Mutational series of a minibinder against a Streptomyces HTH iclR-type domain-containing protein

The starting design, a 94-residue minibinder, sat with a run of β-strands and neighbouring loops against helices and loops of its target, an HTH iclR-type domain-containing protein from Streptomyces. All structures and binding outcomes described here were computed, and none was tested by experiment.

Target sequence: MSRAVSESGLSRHAVRTWERLAEAGAEGVEVAELTVAVGFRRSTVLGHLKGLAELGLAEDHEGVWRATGPAEGAAAREGVGASAGSVS

Starting design: GIYEDEDGNYIATVEEKGDKLIATIYDKKTKKTVTIDMIRRGNAYLTDHPVLGYVEAFVEFPDEFPDITGQAVNINIDDKNGDEYRFMFILISQ

A model of the two together, with the target as the first chain:
């Protein structure tokens, strides 16, 4: 599953940010906490999150971000045909 | 545009041409220059540079950060030894 995210054309850094976002689960995480966890500047994390959101891999809910789409793990995405879905 | 990093150690000339971002970074101390040709992937610019390693850049605009009055370029480099370099270049001249 993380390889499918890596092959989305995202930077290695954006994938790293997404992986930490996915670890937060459905409750999500605020940008400040995510920034500490990944070790990038806040503006870089915001850039990652914006790019992830444009790809349908992250959502912002009033300052709390969570992973979406392929980010839900292999079991959650297998039944939907992950590569056949919303890509392109 | 012409940019300077936060610490005043580097000058970068950054030009956006279509899907390319070309950064020429001058190190004031060593007097050496490196050019990074990056390709747009989503909202970032990326390349695997032969000398510097993996490079990621974002062009940041003030409307995304209300406290920033000028354009910035974040450049994030992971070199081939695993060392990490993080630069914030602030626009000083168009």
């Amino acid at each position: 599953m993380s390889r499918a995210v890596s092959e989305s054309g995202l930077s290695r850094h954006a994938v790293r940010t997404w992986e930490r976002l996915a670890e937060a689960g459905a409750e999500g995480v605020e940008v400040a906490e995510l920034t500490v966890a990944v070790g990038f500047r806040r503006s870089t994390v915001l850039g990652h999150l914006k790019g992830l959101a444009e790809l349908g891999l992250a959502e912002d809910h009033e300052g709390v971000w969570r992973a979406t789409g392929p980010a839900e793990g292999a079991a959650a995405r297998e039944g939907v045909g992950a590569s056949a879905g919303s890509v392109s | 545009g012409i940019y300077e990093d936060e610490d005043g150690n580097y000058i970068a000339t950054v030009e956006e041409k279509g899907d390319k971002l070309i950064a020429t970074i001058y190190d004031k101390k060593t007097k050496k220059t490196v050019t990074i040709d990056m390709i747009r992937r989503g909202n970032a610019y990326l390349t695997d540079h032969p000398v510097l390693g993996y490079v990621e850049a974002f062009v940041e605009f003030p409307d995304e950060f209300p406290d920033i009055t000028g354009q910035a370029v974040n450049i994030n480099i992971d070199d081939k030894n695993g060392d990490e370099y993080r630069f914030m270049f602030i626009l000083i001249s168009q």

The binder's strands covered two stretches of the target, Ser11 to Arg16 and Phe40 to His48. Each candidate was made from and compared with the parent, the best design at that point, and mutations were carried forward only where stated.

Candidate 1. Binder Gly42, a loop residue with no steady target contact, was mutated to Phe. The predicted outcome for binding was an improvement, and this became the parent. The ring lay against target Leu10, Gly51 and Leu55, probably covering a nonpolar patch that glycine had left open.

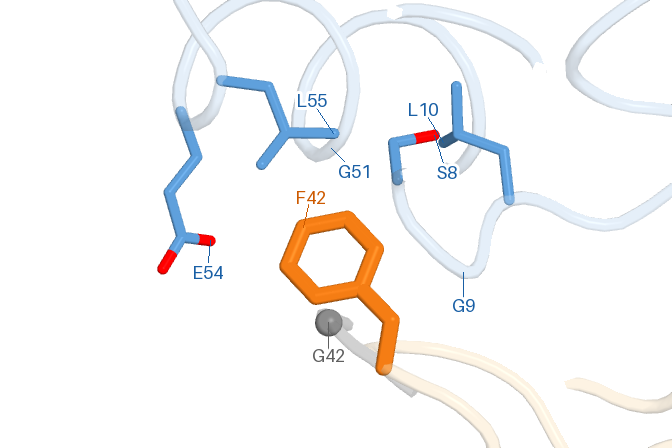
Gly42 to Phe near target Leu10, Gly51 and Leu55, with the old residue gray, the new one orange and the target's residues blue. Here and below, any dashes link polar atoms that lie close in one sampled model; the text counts only contacts that most of the models share.

Candidate 2. Binder Glu56 in strand 6, hydrogen-bonded to target Ser11, His13 and His48, was mutated to Tyr. In silico, affinity fell sharply. No reliable pose emerged, but a bulky, neutral ring was presumably a poor substitute for a carboxylate among these polar groups.

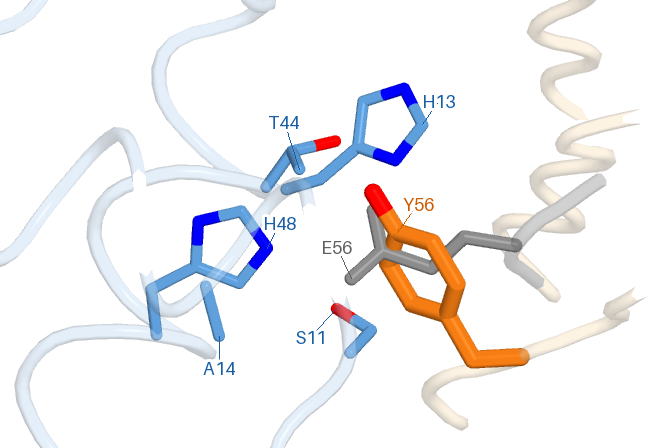
Glu56 to Tyr, with target Ser11, His13 and His48.

Candidate 3. Binder Leu46 to Tyr altered a strand 5 residue that rested on target Ser11. Predicted affinity diminished versus the parent. The complex could not be modelled with confidence; the larger side chain may have crowded this target loop.

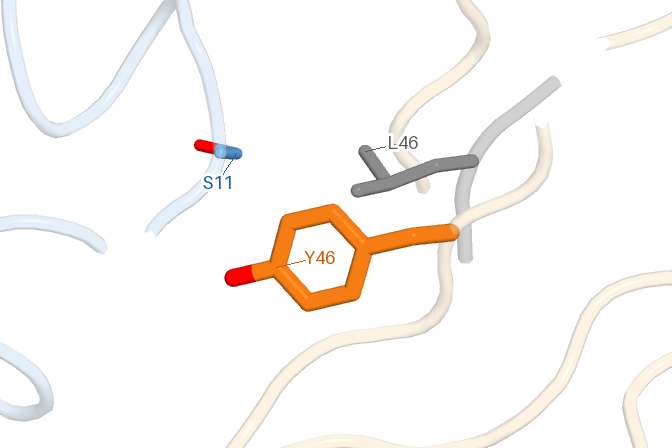
Leu46 to Tyr, with target Ser11.

Candidate 4. Binder Arg86 to His replaced a strand 8 residue that touched target Phe40 and lay near the like charge of target Arg16. Introduced into the parent, it produced a loss in predicted binding. His86 still met Phe40, while binder Glu64 lost its salt bridge to target Lys50. Removing the charge repulsion was apparently not enough, and the contacts gave no clear cause.

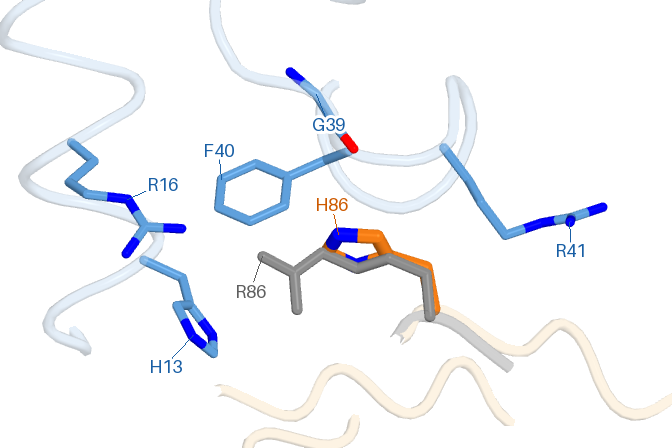
Arg86 to His, with target Arg16 and Phe40.

Candidate 5. Binder Glu56, the partner of target Ser11, His13 and His48, was mutated to Lys. The computed outcome was a steep decline in binding, with no dependable pose. Lysine reverses the charge and cannot accept hydrogen bonds, which probably dismantled the polar network.

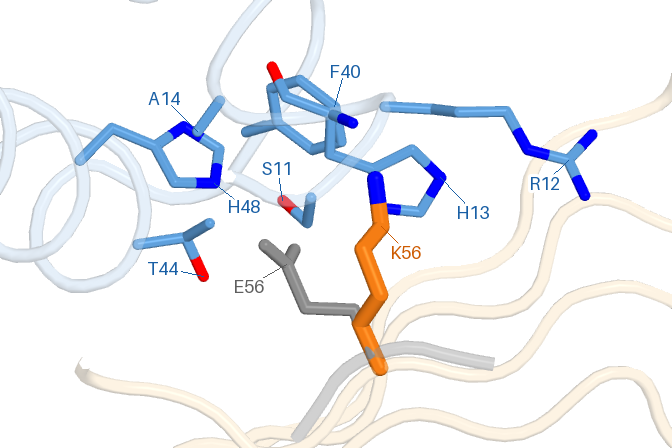
Glu56 to Lys, laid onto the parent's pose, with target Ser11, His13 and His48.

Candidate 6. Binder Tyr54 to Phe changed a strand 6 residue that lay against target Arg12 and His13 and hydrogen-bonded to the Arg12 backbone. In silico, the mutation lowered affinity. The pose was uncertain, but since only the hydroxyl was removed, its hydrogen bond probably mattered in this parent.

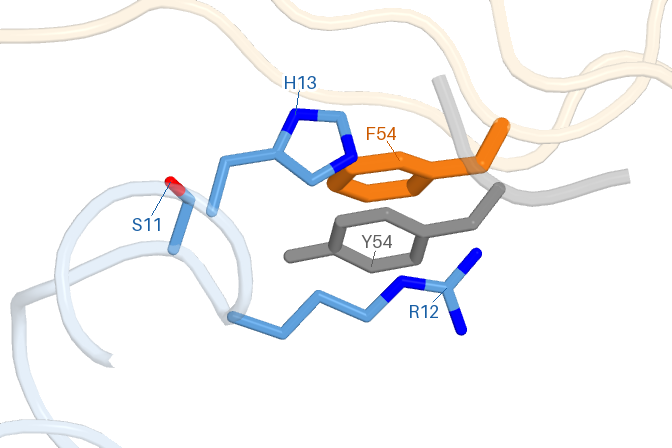
Tyr54 to Phe, with target Ser11, Arg12 and His13.

Candidate 7. Binder Phe65, a loop residue resting on target Ser43 and Leu46, was mutated to Asn. Predicted affinity stayed at about the parent's level. Asn65 only grazed those residues, suggesting that the ring's packing contributed little.

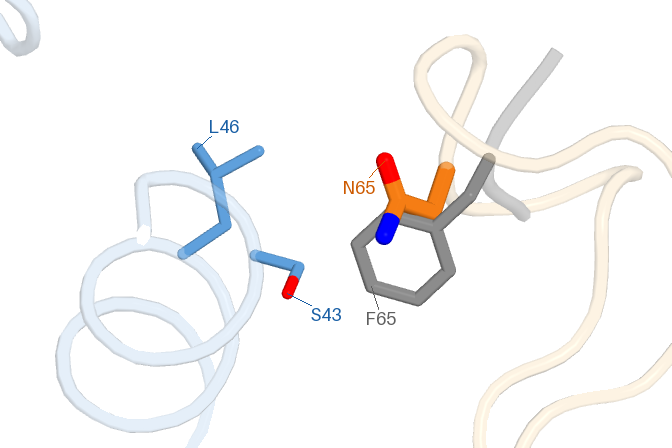
Phe65 to Asn, with target Ser43 and Leu46.

Candidate 8. Binder Phe87 in strand 8, which scarcely reached target Arg41, was mutated to Tyr. This produced essentially no net change in modelled binding. Tyr87 was equally peripheral, so its hydroxyl probably had nothing to engage.

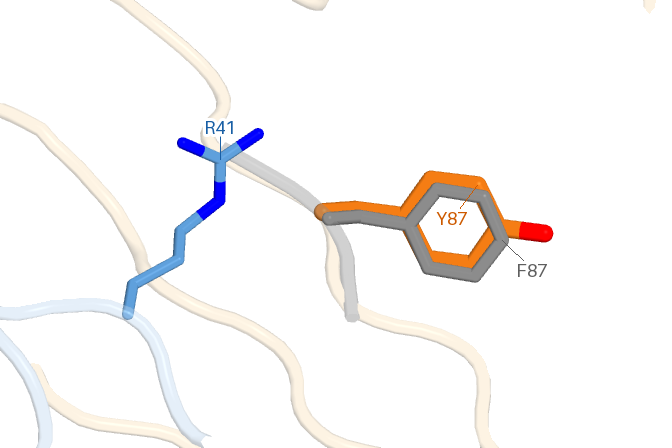
Phe87 to Tyr, with target Arg41.

Candidate 9. Binder Phe42, seated on target Leu10, Gly51 and Leu55, was mutated to Met. The predicted outcome was no appreciable change in binding. Met42 kept the contacts with Gly51 and Leu55. Binder Arg41 and Tyr54 gained contact with target Gly9 and Ser11, respectively, while the salt bridge to target Lys50 was lost. The patch seemed to accept either large nonpolar side chain.

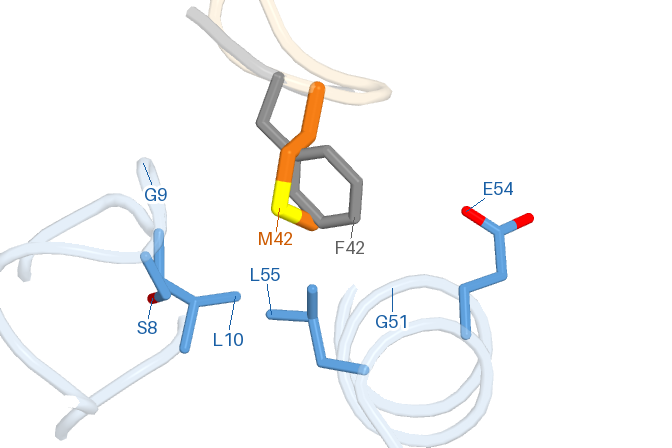
Phe42 to Met, with target Leu10, Gly51 and Leu55.

Candidate 10. The binder mutations Asp48 to Tyr, Asn74 to Thr and Asp78 to Gln were combined. Asp48 in strand 5 had brushed target Arg12. In strand 7, Asn74 had hydrogen-bonded to target Ser43, and Asp78 had hydrogen-bonded to target His13 and paired with target Arg16. In silico, affinity dropped greatly, and no trustworthy pose was obtained. Removing acids near arginines may have contributed, but the three effects could not be separated.

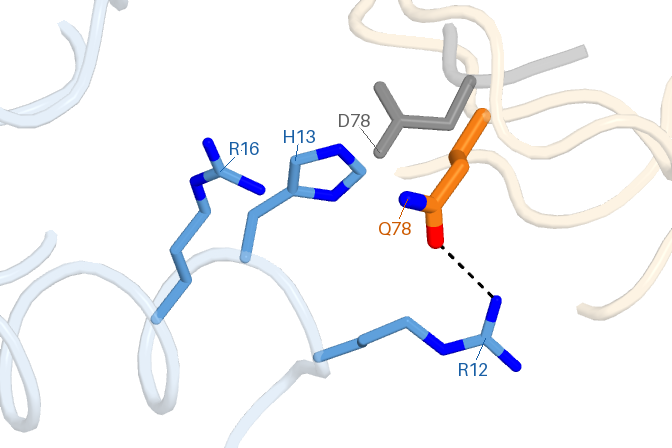
Asp78 to Gln, with target Arg12, His13 and Arg16.

Candidate 11. Binder Asn43, a loop residue hydrogen-bonded to the backbone of target Gly47, was mutated to Thr. Predicted affinity diminished relative to the parent. The pose was unresolved; the shorter, branched threonine may have failed to reach that backbone.

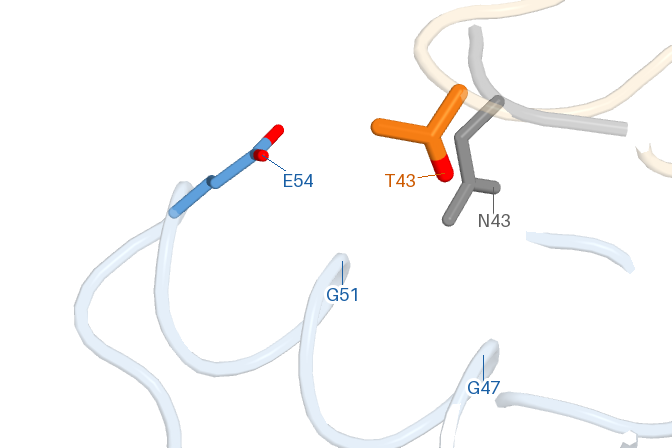
Asn43 to Thr, with target Gly47, Gly51 and Glu54.

Candidate 12. Binder Glu60 in strand 6, hydrogen-bonded to target Ser43, was mutated to Leu. This produced a gain in predicted binding and was carried forward. Leu60 only skimmed Ser43, while the backbone of binder Arg86 gained a hydrogen bond to target Arg41. The local contacts did not explain the gain, although leucine may have avoided the cost of partly burying a charge.

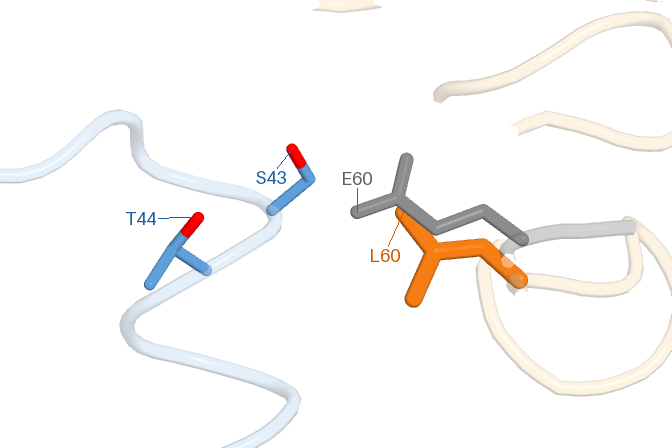
Glu60 to Leu, with target Ser43 and Thr44.

Candidate 13. Binder Met88 in strand 8, which leaned on target Arg41, was mutated to Glu. The computed outcome was a large improvement in binding, and this became the parent. Glu88 kept that contact and hydrogen-bonded to target Ser43. Binder Asn76 also met target Phe40, although the salt bridge to target Lys50 was lost. A carboxylate probably suited a site offering a hydroxyl beside a positive charge.

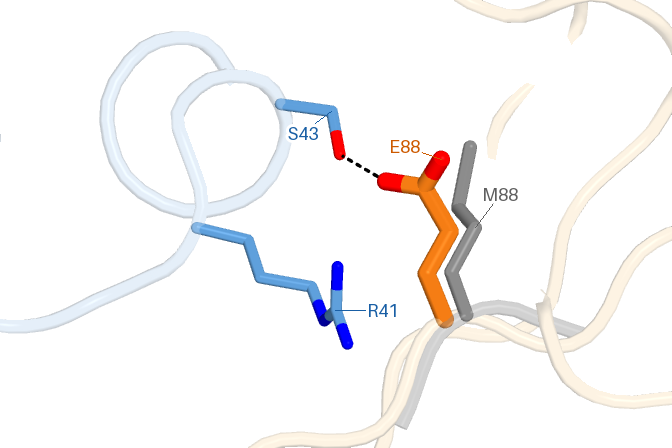
Met88 to Glu, with target Arg41 and Ser43.

Candidate 14. Binder Ala72 in strand 7, which made no lasting target contact, was mutated to Ile. In silico, this lowered affinity. Ile72 reached target Ser43 and nearby packing increased, but binder Leu46 and Glu56 lost packing against target Ser11, and binder Tyr54 lost its bond to the target Arg12 backbone. The added bulk may have tilted the binder away from that stretch.

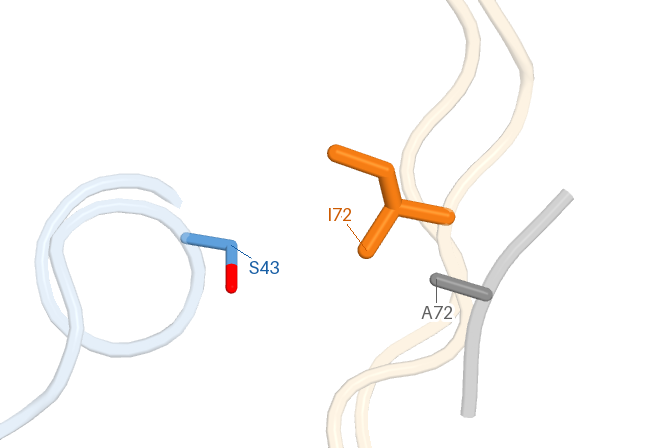
Ala72 to Ile, with target Ser43.

Candidate 15. Binder Glu56 to Gly removed the side chain bonded to target Ser11, His13 and His48. Predicted affinity was greatly diminished versus the parent, and no pose could be assigned reliably. Since glycine adds neither bulk nor positive charge, the carboxylate itself seemed important, although glycine may also have loosened the strand.

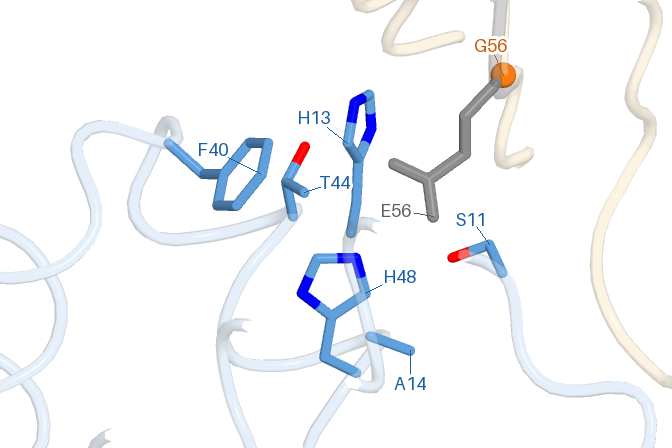
Glu56 to Gly, laid onto the parent's pose, with target Ser11, His13 and His48.

Candidate 16. Binder Asp78, hydrogen-bonded to target His13 and salt-bridged to target Arg16, was mutated to Asn. Introduced into the parent, this produced a large loss in modelled binding. Asn78 kept the His13 contacts but not the salt bridge. With size nearly unchanged, the missing charge was the likely cause.

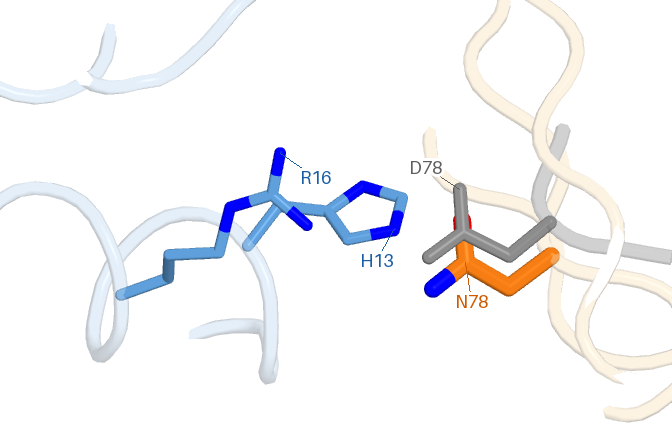
Asp78 to Asn, with target His13 and Arg16.

Candidate 17. The binder received Tyr54 to Trp, Glu64 to Ser and Glu84 to Val. Tyr54 had engaged target Arg12 and His13, loop residue Glu64 had grazed target Lys50, and Glu84 in strand 8 had formed a salt bridge with target Arg16. The predicted outcome was a severe decline in binding, without a credible pose. The larger ring or the lost charges could have been responsible, but no mutation was tested alone.

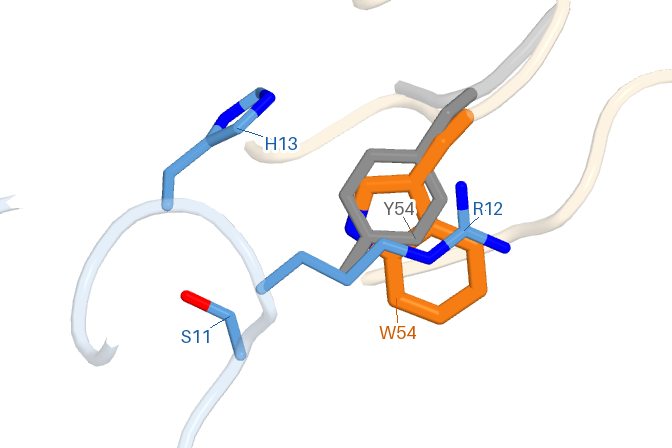
Tyr54 to Trp, with target Ser11, Arg12 and His13.

Candidate 18. Binder Phe65 to Asn was repeated in the current parent, where the ring lay against target Leu46, Gly47 and Lys50. In silico, affinity was essentially unaltered. Asn65 made only glancing contact with target Ser43 and Leu46. Binder Glu64 regained its salt bridge to target Lys50, while binder Arg86 lost its backbone bond to target Arg41; these changes may have balanced out.

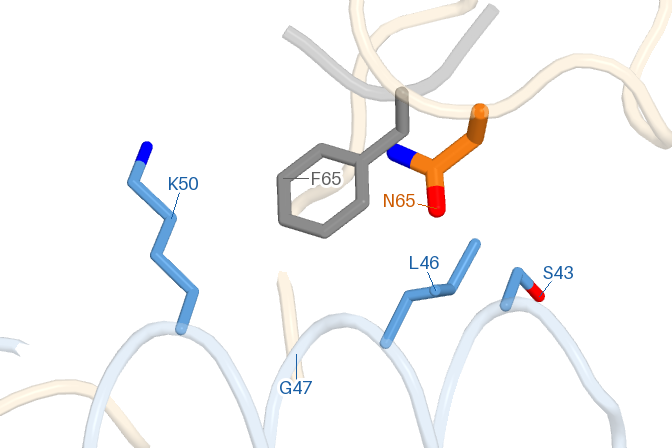
Phe65 to Asn, with target Ser43, Leu46, Gly47 and Lys50.

Candidate 19. The binder mutations Phe58 to Leu, Asn76 to Asp and Arg86 to His were combined. Phe58 in strand 6 had covered target Thr44, Gly47 and His48. Asn76 in strand 7 and Arg86 had both touched target Phe40, with Arg86 close to target Arg16. Predicted affinity improved over the parent, and all three were kept. Leu58 retained Thr44 and Gly47, Asp76 and His86 stayed on Phe40, and His86 added a hydrogen bond to the target Gly39 backbone. Binder Glu56 traded its bonds to the histidine side chains for the backbone of target Arg12 and His13, binder Tyr54 lost its hydrogen bond, and binder Arg41 reached target Gly9. A more negative face may have suited this arginine-rich target. However, Arg86 to His alone had been unfavorable in an earlier parent, so context probably mattered, and no single mutation could be credited.

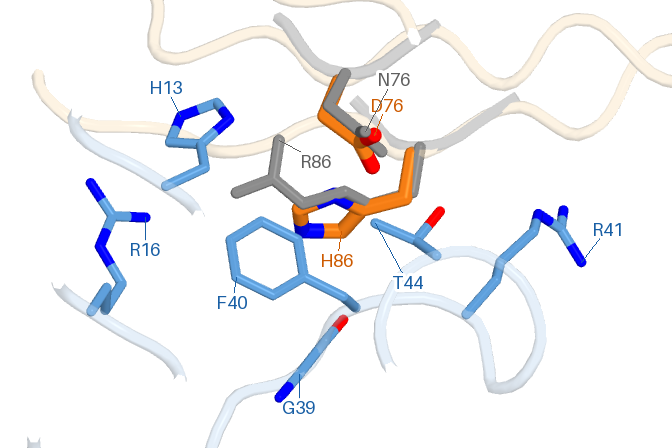
Arg86 to His and Asn76 to Asp, with target Arg16, Gly39, Phe40 and Arg41.

Candidate 19 was the best design overall, with a confidently modelled interface and far better predicted binding than the starting design. It carried Gly42 to Phe, Phe58 to Leu, Glu60 to Leu, Asn76 to Asp, Arg86 to His and Met88 to Glu.

Final design: GIYEDEDGNYIATVEEKGDKLIATIYDKKTKKTVTIDMIRRFNAYLTDHPVLGYVEALVLFPDEFPDITGQAVNIDIDDKNGDEYHFEFILISQ

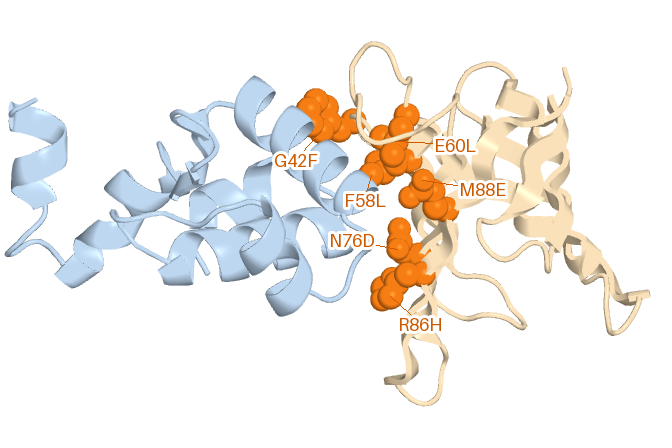
The whole final complex, with the target pale blue, the binder pale orange and side chains that differ from the start as orange spheres.

Overall, the predictions favored a binder with precisely placed acids: Glu56 against target Ser11 to His13, Asp78 against target His13 and Arg16, and Glu88 against target Arg41 and Ser43. They also favored a large nonpolar residue, Phe or Met, at binder position 42 over target Gly51 and Leu55, and Leu rather than Glu at position 60. Binder Tyr54, Leu46 and Asn43 were preferred to the replacements tried, although Asn43 was not among the final contacts. Binder Leu58, Asp76 and His86 were supported only as a set, while positions 65 and 87 tolerated the substitutions tested. The predictions argued against replacing Glu56, neutralizing Asp78 or adding bulk at binder positions 46 and 72.